A nanobody against an Enterobacterales NIPSNAP protein

The starting design is a 126-residue nanobody that lies along a strand of a NIPSNAP protein from Enterobacterales and rests its CDR3 loop against a helix. All structures and binding outcomes described here are computer predictions, not measurements.

Target sequence: MKTVEILQYILRKGTGAAFHAIMQDISVPLHQQHGIDVVSFGNSLHDPDCYYLMRAFDNPESMATVLDSFYASADWRNGPREEIIHSIETKQ

Starting nanobody: QVQLQESGGGLVQAGGSLTLSCAVSGLTFSEYSFGWFRQAPGKEREFVAAISSDGIRLYYTDSVKGRFTISRDNAKNTVFLQMNSLKPEDTAVYYCAAQEDRGGYYPILESKVQYWGQGTQVTVSS

A model of the two together, with the target as the first chain:
Amino acid sequence: MKTVEILQYILRKGTGAAFHAIMQDISVPLHQQHGIDVVSFGNSLHDPDCYYLMRAFDNPESMATVLDSFYASADWRNGPREEIIHSIETKQ
Amino acid sequence: QVQLQESGGGLVQAGGSLTLSCAVSGLTFSEYSFGWFRQAPGKEREFVAAISSDGIRLYYTDSVKGRFTISRDNAKNTVFLQMNSLKPEDTAVYYCAAQEDRGGYYPILESKVQYWGQGTQVTVSS
């Protein structure tokens, strides 16, 4: 039985296309290199600054381990991290 | 005193729908992730769905993906589980769960749940 994660981002206004380019060209390939199953990703058809990412994992515990390792990796931290975080609307 | 109070359970025909609610008091709602677990007769309690404190991350066991939707209303301090296309296999006691969300990238982990509701029975007849 797998666990599916659905992320729903609200991006800074006007950044949807640039965010998708980073996801498509850098972040998703990096996920795949780390063995993470990216099920789907993309801009919302109704709002290009609303973004969806769907990832699958074996269970909640393994997801925690895999994501901790991925986000601690040099490939993530020195690659797309800063630009991705900057594009996401800041939580109050 | 923290309270998680589930409601909305009941008896429903296969293919039907139910909405579960979890009213939360006694904690700072916006600082918590919430989830739903279920325990069927003769089975261990299992993860169903979870939602992060900021509402951005939604988690589902794959057997309910596309049929169940978790949501939260921070103004009402309430967590919801919309259950559509119900199957007899969904018959269980459903528990609301709360875990403080201090920047983790995971759903609620059962071993780290801080507060549990009392449960609400969902029965799906064939």
């Amino acid at each position: 039985m797998k666990t599916v994660e659905i992320l729903q981002y609200i991006l800074r206004k006007g950044t949807g296309a640039a965010f998708h380019a980073i996801m498509q060209d850098i972040s998703v390939p990096l996920h795949q290199q780390h063995g993470i199953d990216v099920v789907s990703f993309g801009n919302s058809l109704h709002d290009p600054d609303c973004y969806y990412l769907m990832r699958a994992f074996d269970n909640p515990e393994s997801m925690a381990t895999v994501l901790d390792s991925f986000y601690a990796s040099a490939d993530w931290r020195n690659g797309p991290r800063e630009e991705i975080i900057h594009s996401i609307e800041t939580k109050q | 005193q923290v309270q998680l109070q589930e409601s909305g359970g009941g008896l429903v025909q296969a293919g039907g729908s139910l909405t579960l609610s979890c009213a939360v008091s006694g904690l700072t709602f916006s600082e918590y992730s919430f989830g739903w677990f279920r325990q069927a007769p003769g089975k261990e309690r299992e993860f169903v769905a979870a939602i992060s404190s900021d509402g951005i991350r939604l988690y589902y066991t794959d057997s309910v993906k596309g049929r169940f939707t978790i949501s939260r209303d921070n103004a009402k301090n309430t967590v919801f589980l919309q259950m559509n296309s119900l199957k007899p296999e969904d018959t269980a006691v459903y528990y609301c769960a709360a875990q403080e969300d201090r920047g983790g990238y995971y759903p609620i982990l059962e071993s780290k749940v801080q507060y549990w509701g009392q449960g609400t029975q969902v029965t799906v007849s064939s």

Residues are numbered sequentially along each chain, not by an antibody scheme. In CDR2 and the framework that follows it, binder Ile56, Leu58, Tyr60 and Asp62 form backbone hydrogen bonds with target Gln8, Ile6, Val4 and Lys2, respectively, like neighboring strands of an antiparallel sheet. Binder Tyr59 hydrogen-bonds to target Glu5 and lies against Met63. On the helical side, binder Tyr105 meets target Leu67 and Tyr71, Tyr106 meets Ala64, and Leu109 covers Pro60 and Glu61. Each trial is built on, and compared with, the best design so far, called the reference.

Trial 1 combines Y59N in CDR2 with Y105W in CDR3 and is predicted to weaken binding greatly. Asparagine probably cannot match the reach of Tyr59 toward target Glu5 and Met63, while tryptophan may be too bulky beside Leu67 and Tyr71. The variant cannot be placed reliably on the target, so these are inferences, and either mutation could be responsible.

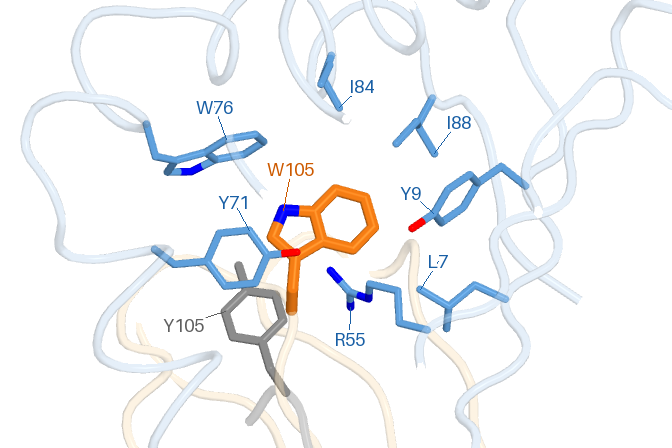
Y105W near target Leu7, Tyr71 and Trp76, with the old side chain in gray, the new one in orange and target residues in blue. These views use one predicted model apiece and draw its polar contacts as dashes; a bond that most other predictions lack is treated as absent in the text.

Trial 2, P107Y in CDR3, is expected to reduce affinity. Binder Pro107 has no consistent target contact, and where the tyrosine variant sits is uncertain. Proline restricts the backbone, so a large aromatic replacement might alter how the loop presents its neighbors.

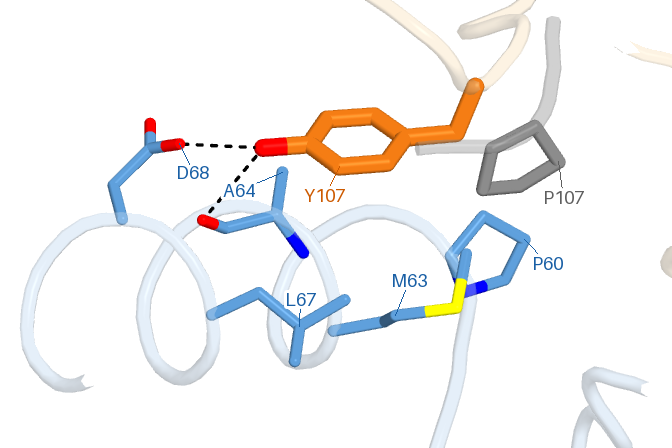
P107Y with target Pro60, Met63, Ala64, Leu67 and Asp68.

Trial 3, S53E in CDR2, is predicted to be neutral. Binder Ser53 hydrogen-bonds to target Lys91, whereas glutamate makes no lasting contact despite its complementary charge. The hydrogen bond therefore seems to contribute little, and the starting design remains the reference.

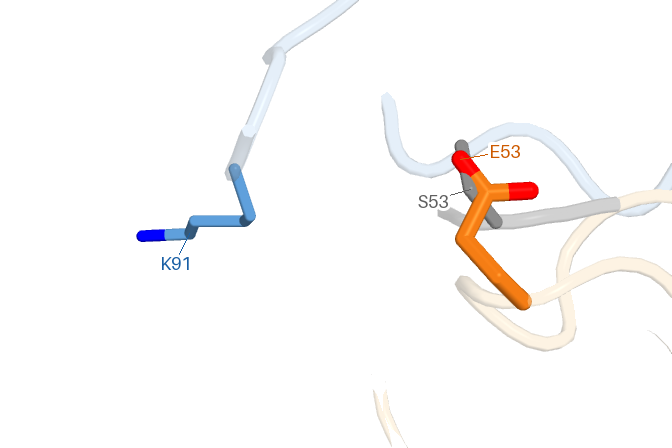
S53E with target Lys91.

Trial 4 brings together S53K, Y105V and L109F, and is computed to be strongly unfavorable. No dependable binding geometry emerges, but each mutation has a plausible cost. Lysine puts a positive charge near target Lys91, valine offers less surface to Leu67 and Tyr71, and phenylalanine may crowd Pro60 and Glu61. Their effects cannot be separated.

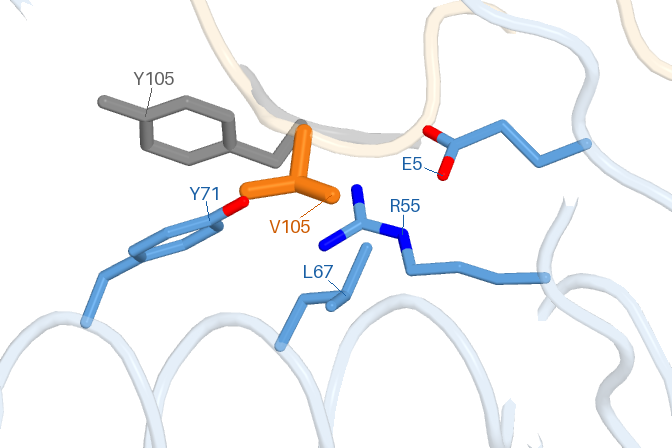
Y105V, laid onto the earlier design's pose, with target Glu5, Arg55, Leu67 and Tyr71.

Trial 5, Y106R in CDR3, is predicted to strengthen binding. Arginine keeps the contact that tyrosine makes with target Ala64 and adds a salt bridge to Asp68. It appears well suited here because its long hydrocarbon stem can lie on the helix while its charged tip reaches the acid one turn along. Elsewhere, binder Arg57 gains a salt bridge to target Glu5, and binder Tyr105 a hydrogen bond to Asp68. This variant becomes the reference.

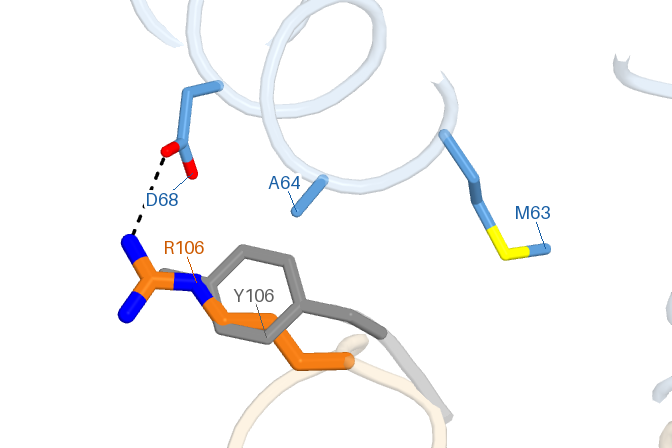
Y106R with target Met63, Ala64 and Asp68.

Trial 6 changes CDR3 through Y105S, P107L and L109V, which together are expected to hurt badly. In the reference, binder Tyr105 engages target Leu67, Asp68 and Tyr71, Pro107 now rests on Pro60 and Met63, and Leu109 covers Pro60 and Glu61. The variant's placement is unresolved, but shrinking the side chains at 105 and 109 plausibly removes much of this packing.

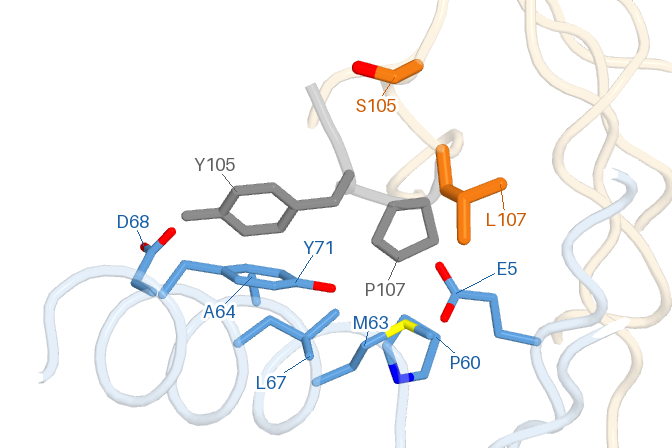
Y105S and P107L, laid onto the earlier design's pose, with target residues including Pro60, Met63, Leu67 and Tyr71.

Trial 7, I108A in CDR3, is predicted to be deleterious. Binder Ile108 only grazes target Pro60, and the alanine variant has no trustworthy placement, so direct contacts do not explain the loss. Isoleucine may help support this particular version of the loop.

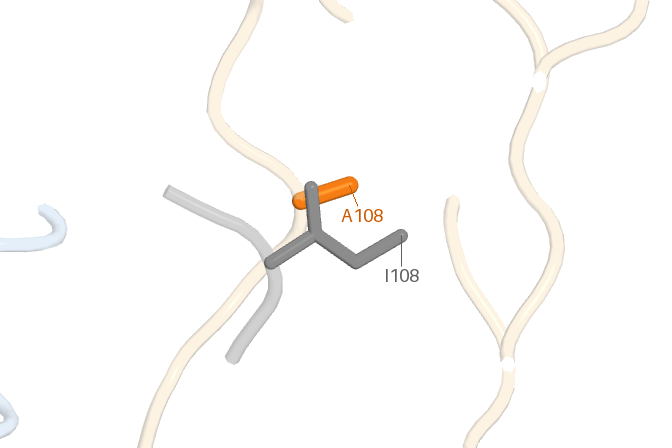
I108A, with no target residue close enough to be drawn.

Trial 8 joins D54G and L58Y in CDR2 with I108E, and is expected to reduce affinity sharply. Binder Asp54 and Ile108 make only glancing contacts, with target Gln92 and Pro60, while Leu58 pairs through its backbone with Ile6. Tyrosine could crowd that pairing, glycine could loosen CDR2, and glutamate puts a charge at a formerly hydrophobic position. Without a reliable structure, none can be singled out.

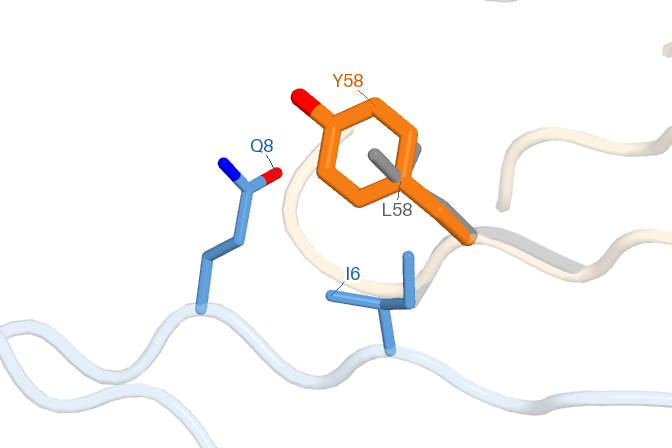
L58Y, laid onto the earlier design's pose, with target Ile6 and Gln8.

Trial 9 pairs I108A with V113Y, also in CDR3, and is computed to be highly unfavorable. Binder Val113 has no regular contact with the target, Ile108 merely brushes Pro60, and the variant's binding mode is unclear. The predicted loss exceeds that of I108A alone, suggesting that tyrosine adds an indirect cost in this setting.

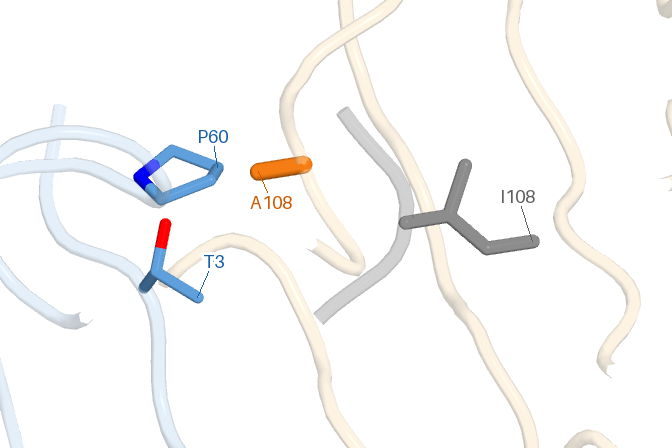
I108A, laid onto the earlier design's pose, with target Thr3 and Pro60.

Trial 10 combines P107L with V113Y and is expected to enhance affinity. Neither new side chain touches the target consistently, and the proline's contacts with target Pro60 and Met63 disappear. The interface shifts elsewhere: binder Gly55 gains a backbone hydrogen bond to target Gln8, Ile56 settles against target Tyr9, and framework Phe47 trades target Pro60 for Met1. Meanwhile binder Tyr105 loses Tyr71, and Arg106 loses its salt bridge to Asp68.

This mixed exchange does not clearly explain the gain, though a reshaped CDR3 is plausible. Both mutations also occur in earlier unfavorable combinations, a reminder that a group's result need not apply to each member. The pair is carried forward.

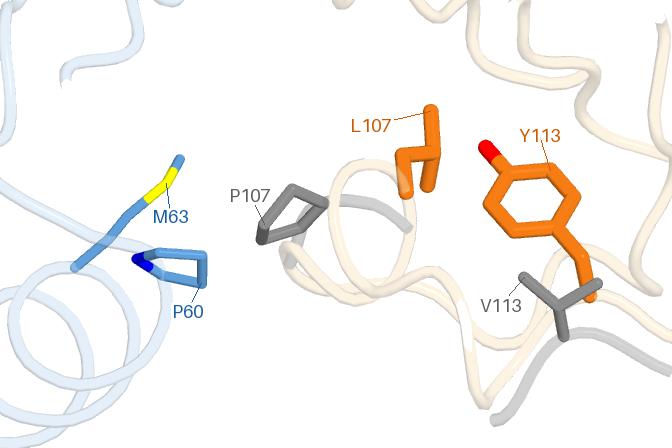
P107L and V113Y with target Pro60 and Met63.

Trial 11, S33A in CDR1 together with I108A, is predicted to be beneficial. Binder position 33 has no stable target contact before or after. Ile108 now lies against target Thr3 and Pro60, and alanine retains only Pro60. Binder Tyr105 recovers target Tyr71 while leaving Met63, and Leu109 regains Glu61. The hydrogen bond from binder Gly55 is lost, as is a contact between binder Tyr59 and target Thr3.

Given trial 7, alanine is not simply the better residue at 108. A loop containing Leu107 and Tyr113 may accommodate it differently, or S33A may supply the gain. Both mutations enter the reference.

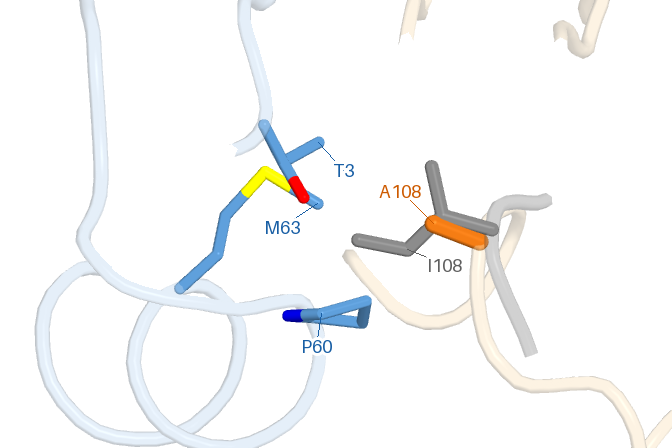
I108A with target Thr3, Pro60 and Met63.

Trial 12, R57H in CDR2 with R106H, is predicted to weaken binding severely. In the reference, binder Arg57 lies against target Leu7, while Arg106 contacts Ala64 and again forms its salt bridge with Asp68. Histidine is shorter and mostly uncharged at neutral pH, so it may fill neither role, although the variant's own contacts cannot be established.

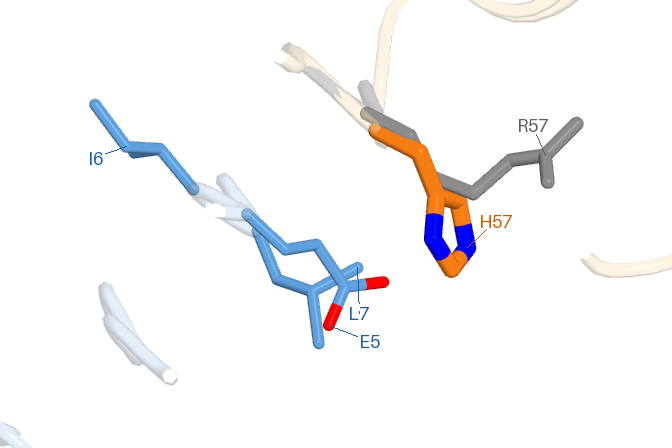
R57H with target Glu5, Ile6 and Leu7.

Trial 13, L109I, is expected to leave affinity essentially unchanged. Isoleucine covers target Pro60 and Glu61 just as leucine does, suggesting that this patch accepts either branching pattern in a hydrophobic side chain of this size. The reference keeps leucine.

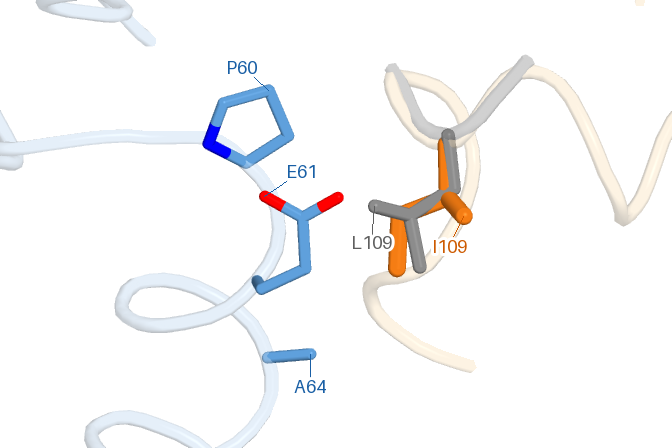
L109I with target Pro60, Glu61 and Ala64.

Trial 14 introduces I56N in CDR2 with Y105S and L109R, and is predicted to be strongly deleterious. Binder Asn56 preserves the backbone pairing with target Gln8 but loses isoleucine's packing against it. Ser105 gives up target Leu67 and Tyr71, instead touching Pro60 and Met63 and hydrogen-bonding to the Pro60 backbone. Arg109 keeps Pro60 but loses Glu61. The new hydrogen bond apparently cannot make up for the combined loss of nonpolar packing.

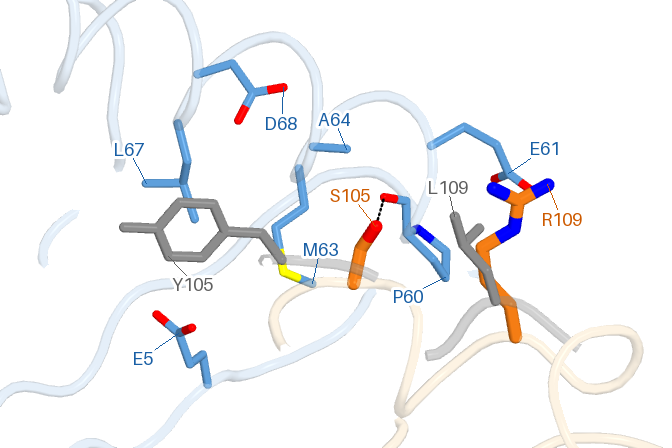
Y105S and L109R with target residues including Pro60, Glu61, Met63 and Leu67.

Trial 15, R106G, is expected to hurt. Glycine loses both the packing against target Ala64 and the salt bridge to Asp68, and may also make the loop more flexible. As a single mutation, it supports the inference from trial 5 that the arginine side chain is useful here.

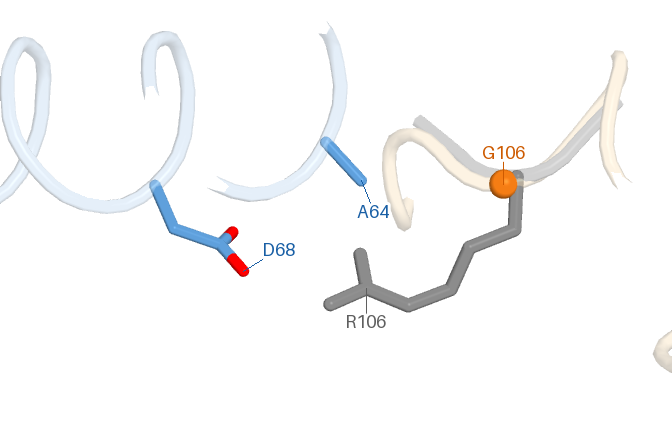
R106G with target Ala64 and Asp68.

Trial 16 combines E31K and F34M in CDR1 with G55S in CDR2, and is computed to be favorable. Binder Gly55 only skims target Gln8, whereas Ser55 makes a backbone hydrogen bond to it at the end of the paired strand. Serine may steady the local backbone for that bond. Positions 31 and 34 make no persistent target contact in either design, but effects on charge or internal packing remain possible, so the credit is shared. All three mutations are kept.

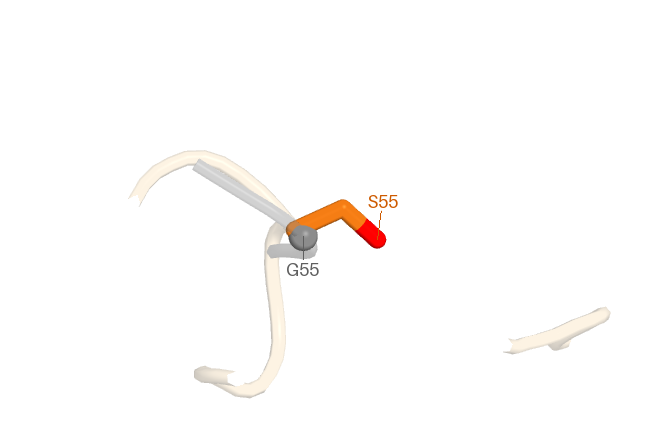
G55S, with no target residue close enough to be drawn.

The design from trial 16 is the best overall. It carries E31K, S33A, F34M, G55S, Y106R, P107L, I108A and V113Y, has a confidently modelled interface, and is predicted to bind much more strongly than the start.

Final nanobody: QVQLQESGGGLVQAGGSLTLSCAVSGLTFSKYAMGWFRQAPGKEREFVAAISSDSIRLYYTDSVKGRFTISRDNAKNTVFLQMNSLKPEDTAVYYCAAQEDRGGYRLALESKYQYWGQGTQVTVSS

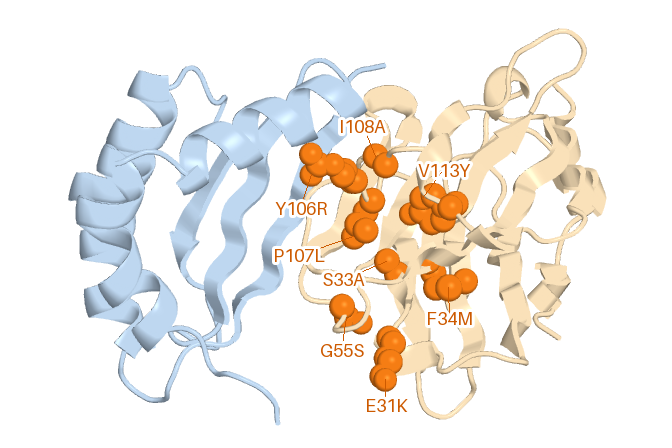
The whole final complex, with the target in pale blue, the binder in pale orange and side chains that differ from the start as orange spheres.

The predictions favor a binder that pairs with the target's N-terminal strand and covers the nearby helix. On the strand, they favor preserving the backbone hydrogen bonds from binder positions 56, 58, 60 and 62, joined by Ser55. The best design also keeps Ile56 against target Tyr9, Arg57 against Leu7, Leu58 against Gln8, and Tyr59 against Glu5 and Met63, although these side chains are tested only in combinations.

On the helix, the clearest predicted preference is for arginine at binder position 106, long and positive enough to span target Ala64 and Asp68. Tyrosine at 105 appears to suit target Leu67 and Tyr71, since every combination that replaces it is computed to be much worse. Either leucine or isoleucine serves at 109, over target Pro60 and Glu61. The predictions disfavor removing the side chain at 106, as well as combinations that swap the packing residues for small or polar ones. Binder positions 107, 108 and 113 are best judged together, because leucine, alanine and tyrosine coexist there in the best design, yet each also appears in a variant predicted to bind more weakly.